Fitting a nanobody to a charged face of a nucleotidyltransferase

How do you grip a surface that mixes opposite charges with greasy patches? This largely helical site on a nucleotidyltransferase from candidate phyla bacteria sets arginines and acids beside aromatic and aliphatic side chains. A charge that suits one spot may clash a helical turn away.

The target is: MNNALESITDDFNKALNRLSEALELAPTRIHKDATIQRFEFCFELSWKTIKLFLNNQGIECKSPRDCFRRAADYGLIDNPARWFDFLDARNLIAHTYNIKTADKIYKKAAIFRKNAQKLLNELKEQ

The starting nanobody is: EVQLVESGGGLVQPGGSLRLSCVGSGRTSSIFIMGWYRQAPGQEPEFLARISFLGRTYYADSVKGRFTISRDLAKSTVYLQMDYLKPEDTAVYYCNAYVVSEDPDAWGQGTQVTVSS

Predicted starting complex, target first:
């Protein structure tokens, strides 16, 4: 149980480092595309890590939205509405992929990185 | 590291079909996304298709309905089925993979597709 949480938290950390690297590159189409893919991957790890953490505390959540709400109640994040915006950005990837949508998601990925780093730091302190 | 090798390119008439393959080797367990890009001379690389780590497929508008991406996880292989090919599809086609480890993301050497009568 603690080993599983440590493992997924480590995966989240590594994924977030790779997202940060992508965001530091010049914003070419290729680099933005890489950033978007790493955003989607980090986003999935973020709520799954929250889910596992909360489950270890006896709290169940079954969806990204529910997990962010409960994470805010627990004190892991300070603003669930911002995380709902990240969820909307992730869902936009699933509907269509074009230049306009990609640019929108790219901008959200930079904001997400900062918030995901705060979450990761909070998880490590537990 | 991960290495990628594309195959299946060649010369085809307009309206024809080709199937590209991309085989991964090395540390393939670190791959979380595989996809396809193309580049015509003097142009920027163009995204075509990818399969996400969740198994979702994504397509560029320019190829939606004509191209189909698929994968064989056991073989670390991704395919691009290209139907109703047009002269503007002429390009070098590249496979890529994003990895979760500290290894570099991988790109193949490319395979030429030429659509000409």
């Amino acid at each position: 149980m603690n080993n599983a949480l440590e493992s997924i938290t480590d995966d989240f950390n590594k994924a977030l480092n790779r997202l940060s690297e992508a965001l530091e590159l010049a914003p070419t189409r290729i680099h933005k595309d890489a950033t978007i893919q790493r955003f989607e991957f980090c986003f999935e790890l973020s709520w799954k890590t929250i889910k596992l953490f909360l489950n270890n505390q006896g709290i169940e959540c079954k969806s990204p939205r529910d997990c962010f709400r409960r994470a805010a109640d627990y004190g892991l994040i300070d603003n669930p509405a911002r995380w709902f915006d990240f969820l909307d950005a992730r869902n936009l990837i699933a509907h269509t992929y074009n230049i306009k949508t990609a640019d929108k998601i790219y901008k959200k990925a930079a904001i997400f990185r900062k918030n995901a780093q705060k979450l990761l730091n909070e998880l490590k302190e537990q | 590291e991960v290495q990628l090798v594309e195959s299946g390119g060649g010369l085809v008439q307009p309206g024809g079909s080709l199937r590209l393959s991309c085989v991964g080797s090395g540390r393939t367990s670190s791959i979380f996304i595989m996809g396809w890009y193309r580049q015509a001379p003097g142009q920027e690389p163009e995204f075509l298709a990818r399969i996400s780590f969740l198994g979702r497929t994504y397509y560029a508008d320019s190829v939606k309905g004509r191209f189909t991406i698929s994968r064989d996880l056991a073989k670390s292989t991704v395919y691009l089925q290209m139907d109703y090919l047009k002269p503007e599809d002429t390009a070098v086609y590249y496979c890529n993979a994003y990895v979760v480890s500290e290894d570099p993301d991988a790109w193949g050497q490319g395979t030429q597709v030429t659509v000409s009568s």

None of these binders has been made or tested; structures and outcomes alike are computed. Numbering is sequential along each chain, not by an antibody scheme. Each mutant is built from, and compared with, the best so far, called the working design.

Does Y58→I, in the binder's CDR2, do anything to binding? Yes, it is predicted to weaken it. The tyrosine hydrogen-bonds to target E40 and rests against I93 and A94. Isoleucine keeps target I93 and reaches Y97, but cannot hydrogen-bond. Binder R50 gains a salt bridge to target E40, while binder Y37 loses its bond to target D33. The new contacts apparently do not repay the losses.

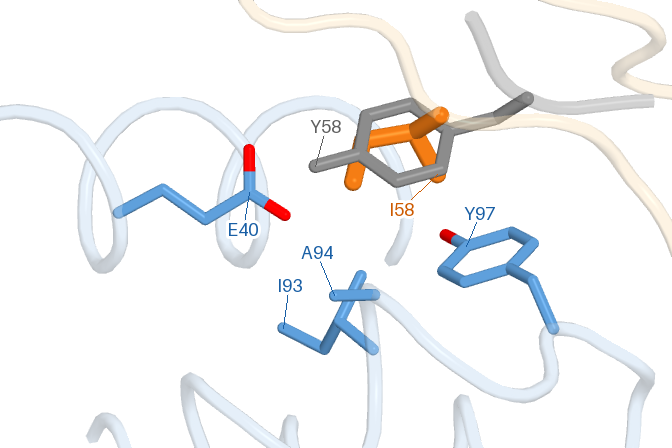
Binder Y58→I near target E40, I93, A94 and Y97, with the old side chain gray, the new one orange and target residues blue. In every panel, a dashed line is a polar contact in that particular model; some don't hold up in repeat predictions, and the text doesn't count them.

Does R56→H, also in CDR2, make the binder stick better? No, modelled binding gets worse. The arginine forms a salt bridge with target E40, whereas the shorter, mostly neutral histidine only grazes target A94. That bridge seems worth the cost of lying near the target's positive R90.

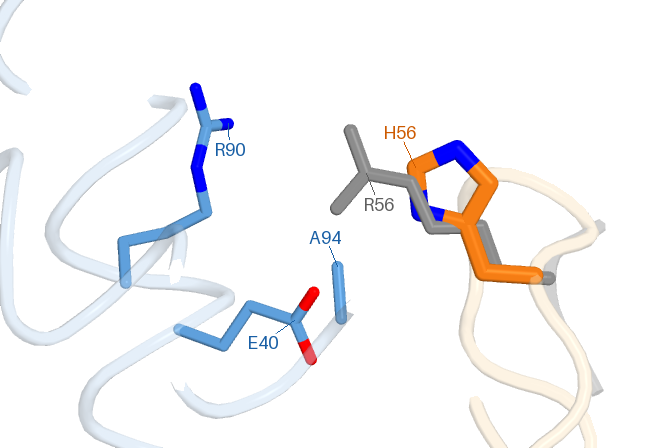
Binder R56→H beside target E40, R90 and A94.

Does F53→K gain or lose affinity? It is predicted to lose. This CDR2 ring lies against target E40, F41 and E44. Lysine might seem a natural partner for two glutamates, yet it finds no lasting contact, suggesting that a broad nonpolar face serves better here.

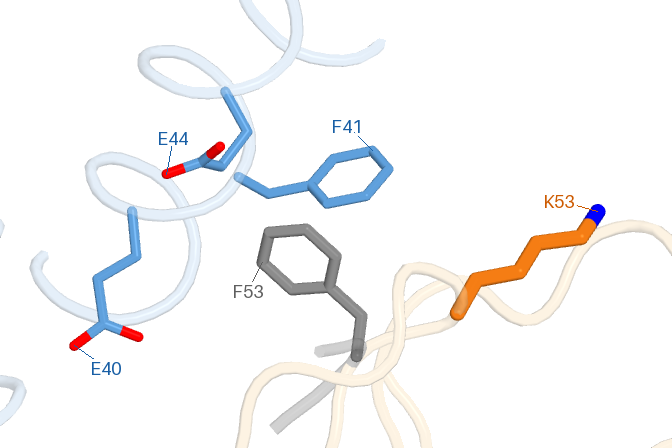
Binder F53→K with target E40, F41 and E44.

Does D105→S, in CDR3, affect binding at all? Yes, the prediction is much weaker. The aspartate bridges two target arginines, R18 and R38, and serine has no charge to offer them. The mutant has no reliable bound arrangement, so this single acid looks like an anchor.

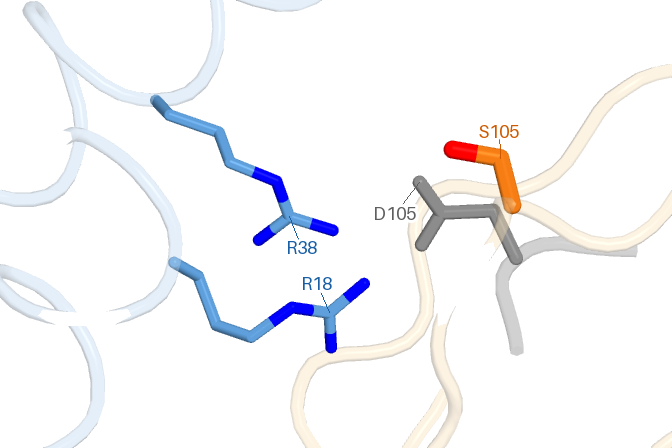
Binder D105→S laid onto the earlier design's pose, with target R18 and R38.

Would R50→S + R56→T + D103→L tighten the grip? No, computed binding is far worse. The two CDR2 arginines give up salt bridges to target D33 and E40, while CDR3's D103 had held target R18 through its backbone. Lost charge pairing is a plausible cause, but the complex is too uncertain to single out one swap.

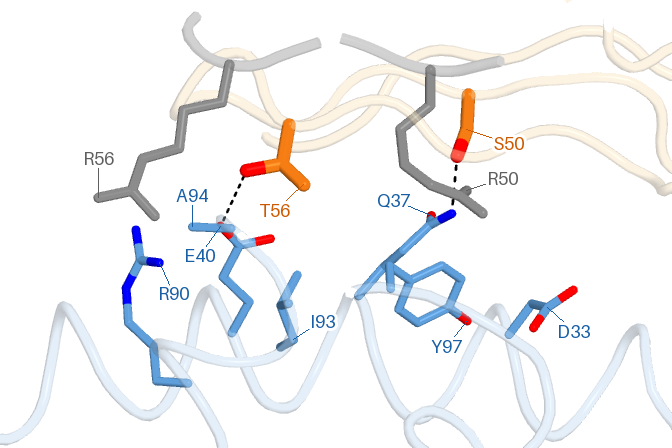
Binder R56→T and R50→S near target D33, Q37, E40 and R90.

Is affinity gained or lost with Y58→H? Neither; predicted affinity is about the same. Histidine keeps the packing on target I93 and A94 and trades the hydrogen bond to E40 for one to the I93 backbone. A polar ring can apparently stand in for tyrosine, though the working design stays unchanged.

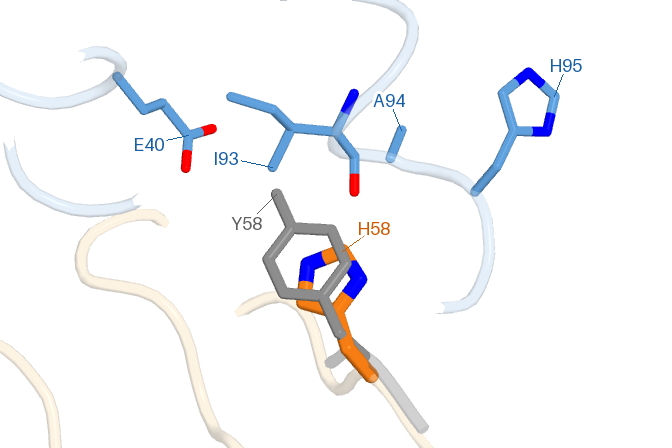
Binder Y58→H among target E40, I93, A94 and H95.

Does I33→L + R56→Y + V99→S change binding? Yes, it is expected to weaken it greatly. In the working design, CDR1's I33 touches target Q37, and the backbone of CDR3's V99 bonds to target R18 and R38. The mutant cannot be placed with confidence. Losing binder R56's bridge may contribute, as the histidine swap suggests.

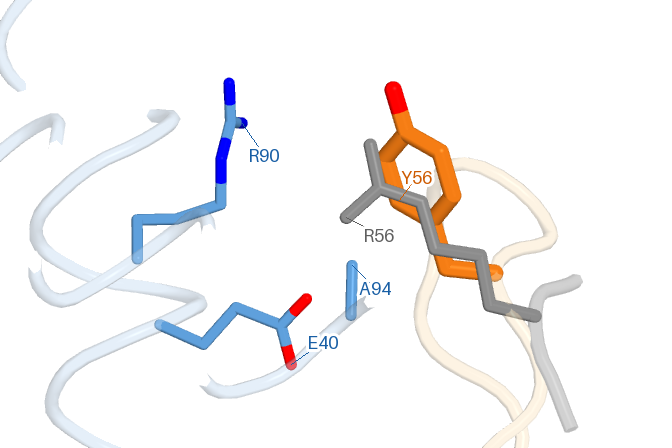
Binder R56→Y with target E40, R90 and A94.

Does Y58→I + Y59→V + Y98→M help the binder hold on? Yes, predicted binding improves greatly, and this becomes the working design. In CDR3, methionine gives up tyrosine's hydrogen bond to target D33, keeps the packing on A34 and Q37, and adds R38, perhaps because a flexible chain fits this helix better. Binder I58 again meets target I93 and Y97, while position 59 only brushes Y97 before and after. Elsewhere, binder F47 gains target D33 and binder R50 bridges to target E40. Since Y58→I alone was unfavorable, the gain presumably needs one or both companions, but neither is tested separately.

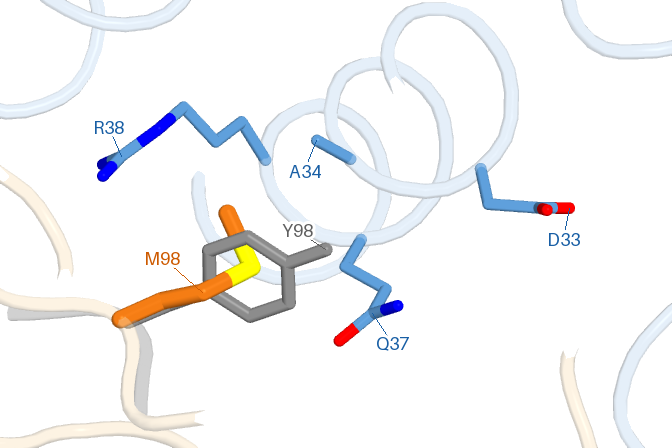
Binder Y98→M against target D33, A34, Q37 and R38.

Does L54→D, in CDR2, gain or lose affinity? It gains in the prediction and is carried forward. By now the leucine only skims target K48, and the aspartate makes no steady contact, though binder Y37 gains a hydrogen bond to target Q37. An acid may suit this lysine's neighborhood, but the contacts do not clearly explain the gain.

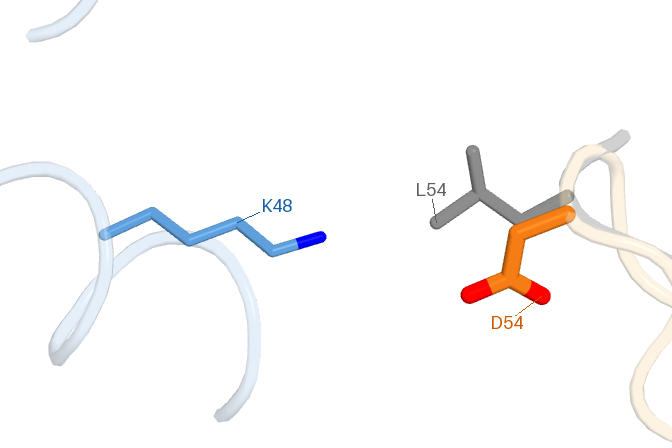
Binder L54→D near target K48.

Does F32→L + R56→E + I58→L make any difference? Yes, modelled binding is much weaker, with no dependable pose. CDR1's F32 had packed on target R38 and F41, and binder I58 on target I93 and Y97. Binder R56 now bridges both target E40 and E44, so a glutamate there probably repels them, though the other swaps may share the blame.

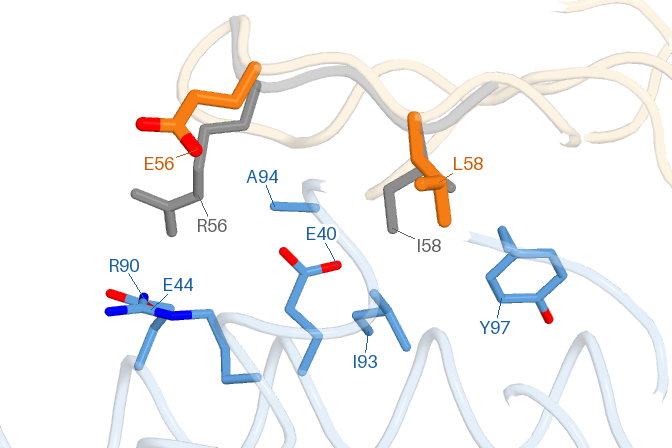
Binder R56→E and I58→L laid onto the earlier design's pose, with target E40, E44, R90, I93 and Y97.

Will F32→H + I33→R + D103→S stick better? No, predicted binding stays roughly level, and the swaps are not kept. Binder R33 adds a salt bridge to target E40 and a bond to the Q37 backbone. Binder H32 keeps target F41 but loses R38, and binder F53 leaves target F41, so gains and losses may cancel. Binder S103 retains the backbone bond to target R18, which needs no acidic side chain.

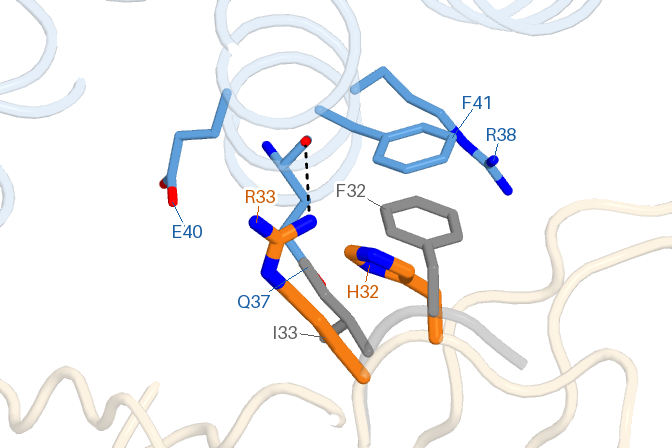
Binder I33→R and F32→H with target Q37, R38, E40 and F41.

Does affinity rise or fall with F53→Y + R56→Y + D105→P? It is predicted to fall steeply, and no trustworthy complex emerges. The ring facing target F41 acquires a hydroxyl, and the charges pairing with target E40, E44, R18 and R38 disappear. Earlier single swaps at binder 56 and 105 make those charges the likelier explanation.

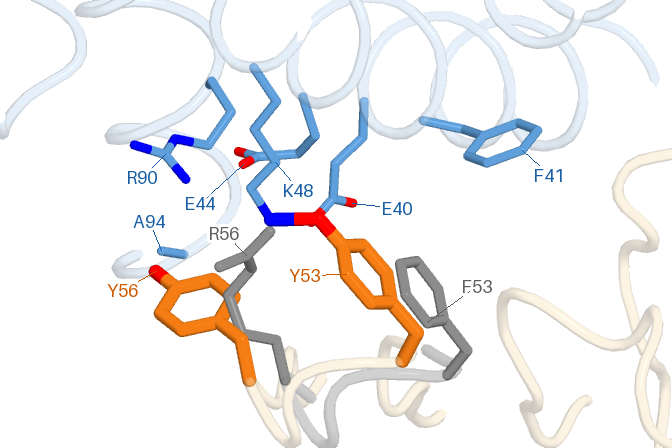
Binder R56→Y and F53→Y near target E40, F41, E44 and R90.

Does F32→I + S101→R + D105→E do anything to binding? Yes, it is computed to weaken it sharply. Binder I32 keeps only target F41, and CDR3's R101 loses serine's backbone bond to target R18. Binder E105 is still acidic, yet loses both arginine bridges and merely grazes target A34 and Q37. Length may matter as well as charge, although the neighboring swaps could also displace it.

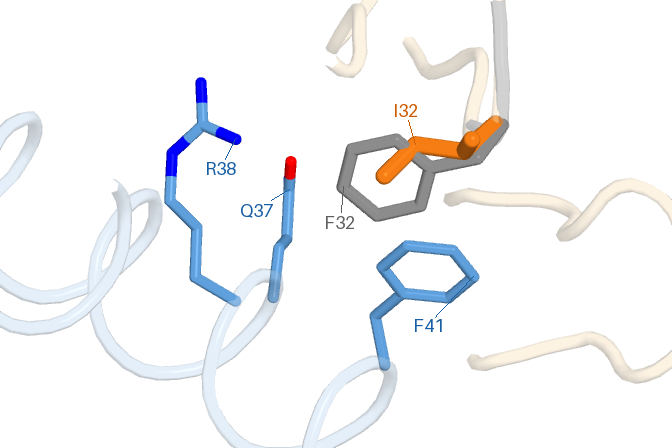
Binder F32→I beside target Q37, R38 and F41.

Does M98→F give a better hold? No, predicted binding worsens. The ring reaches target R18 and F41 but leaves A34. Although binder D54 gains a bridge to target K48, binder R56 loses its bridge to target E40, and binder F32 loses target R38. A rigid ring may push neighboring contacts out of place.

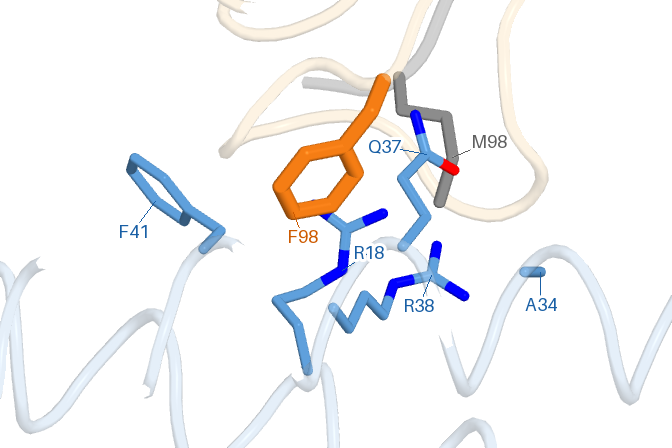
Binder M98→F among target R18, A34, Q37, R38 and F41.

Does F53→Y + N96→G + S101→Y gain or lose affinity? The modelled loss is large. Binder Y101 keeps its backbone bond to target R18 and adds packing on D11 and K14. However, binder Y53 leaves target F41, CDR3's G96 loses a faint touch on target Q37, and binder R56 lets go of target E44. The new packing apparently cannot compensate, though no swap is isolated.

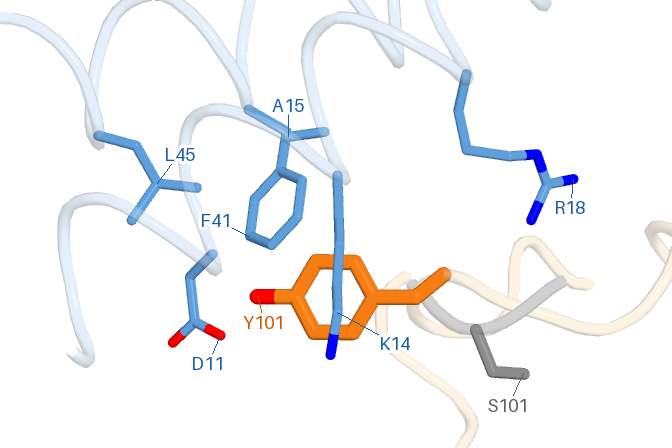
Binder S101→Y near target D11, K14, R18 and F41.

The best design overall carries L54→D + Y58→I + Y59→V + Y98→M and is predicted to bind far better than the start, with a confidently modelled interface.

Its sequence is: EVQLVESGGGLVQPGGSLRLSCVGSGRTSSIFIMGWYRQAPGQEPEFLARISFDGRTIVADSVKGRFTISRDLAKSTVYLQMDYLKPEDTAVYYCNAMVVSEDPDAWGQGTQVTVSS

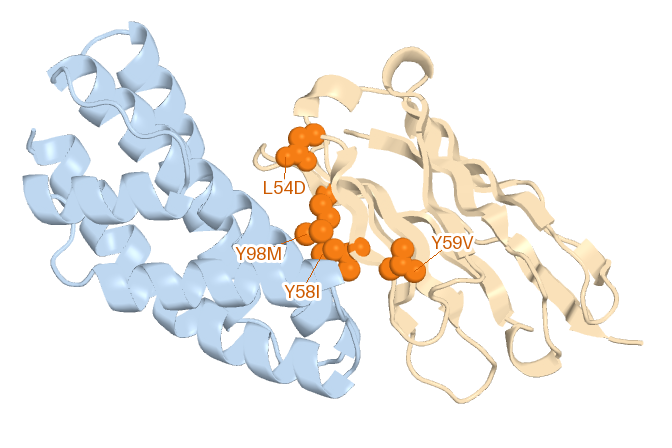
The final complex, with the target pale blue, the binder pale orange and side chains that differ from the start as orange spheres.

So what does this target want? The predictions favor aspartate at binder 105, facing target R18 and R38 alongside backbone bonds from binder 99, 101 and 103. They favor arginine at binder 56 for target E40 and E44, with binder R50 also pairing with E40. Binder F32, F53 and V100 supply nonpolar cover for target F41, while framework Y37, P45 and W107 meet target I30.

Along target A34, Q37 and R38, the predictions prefer flexible methionine to phenylalanine at binder 98. Isoleucine at binder 58, against target I93 and Y97, is favored only together with V59 and M98, and aspartate is preferred to leucine at binder 54. They disfavor removing the charges at binder 56 and 105, putting lysine at 53, or adding contacts that cost the existing salt bridges.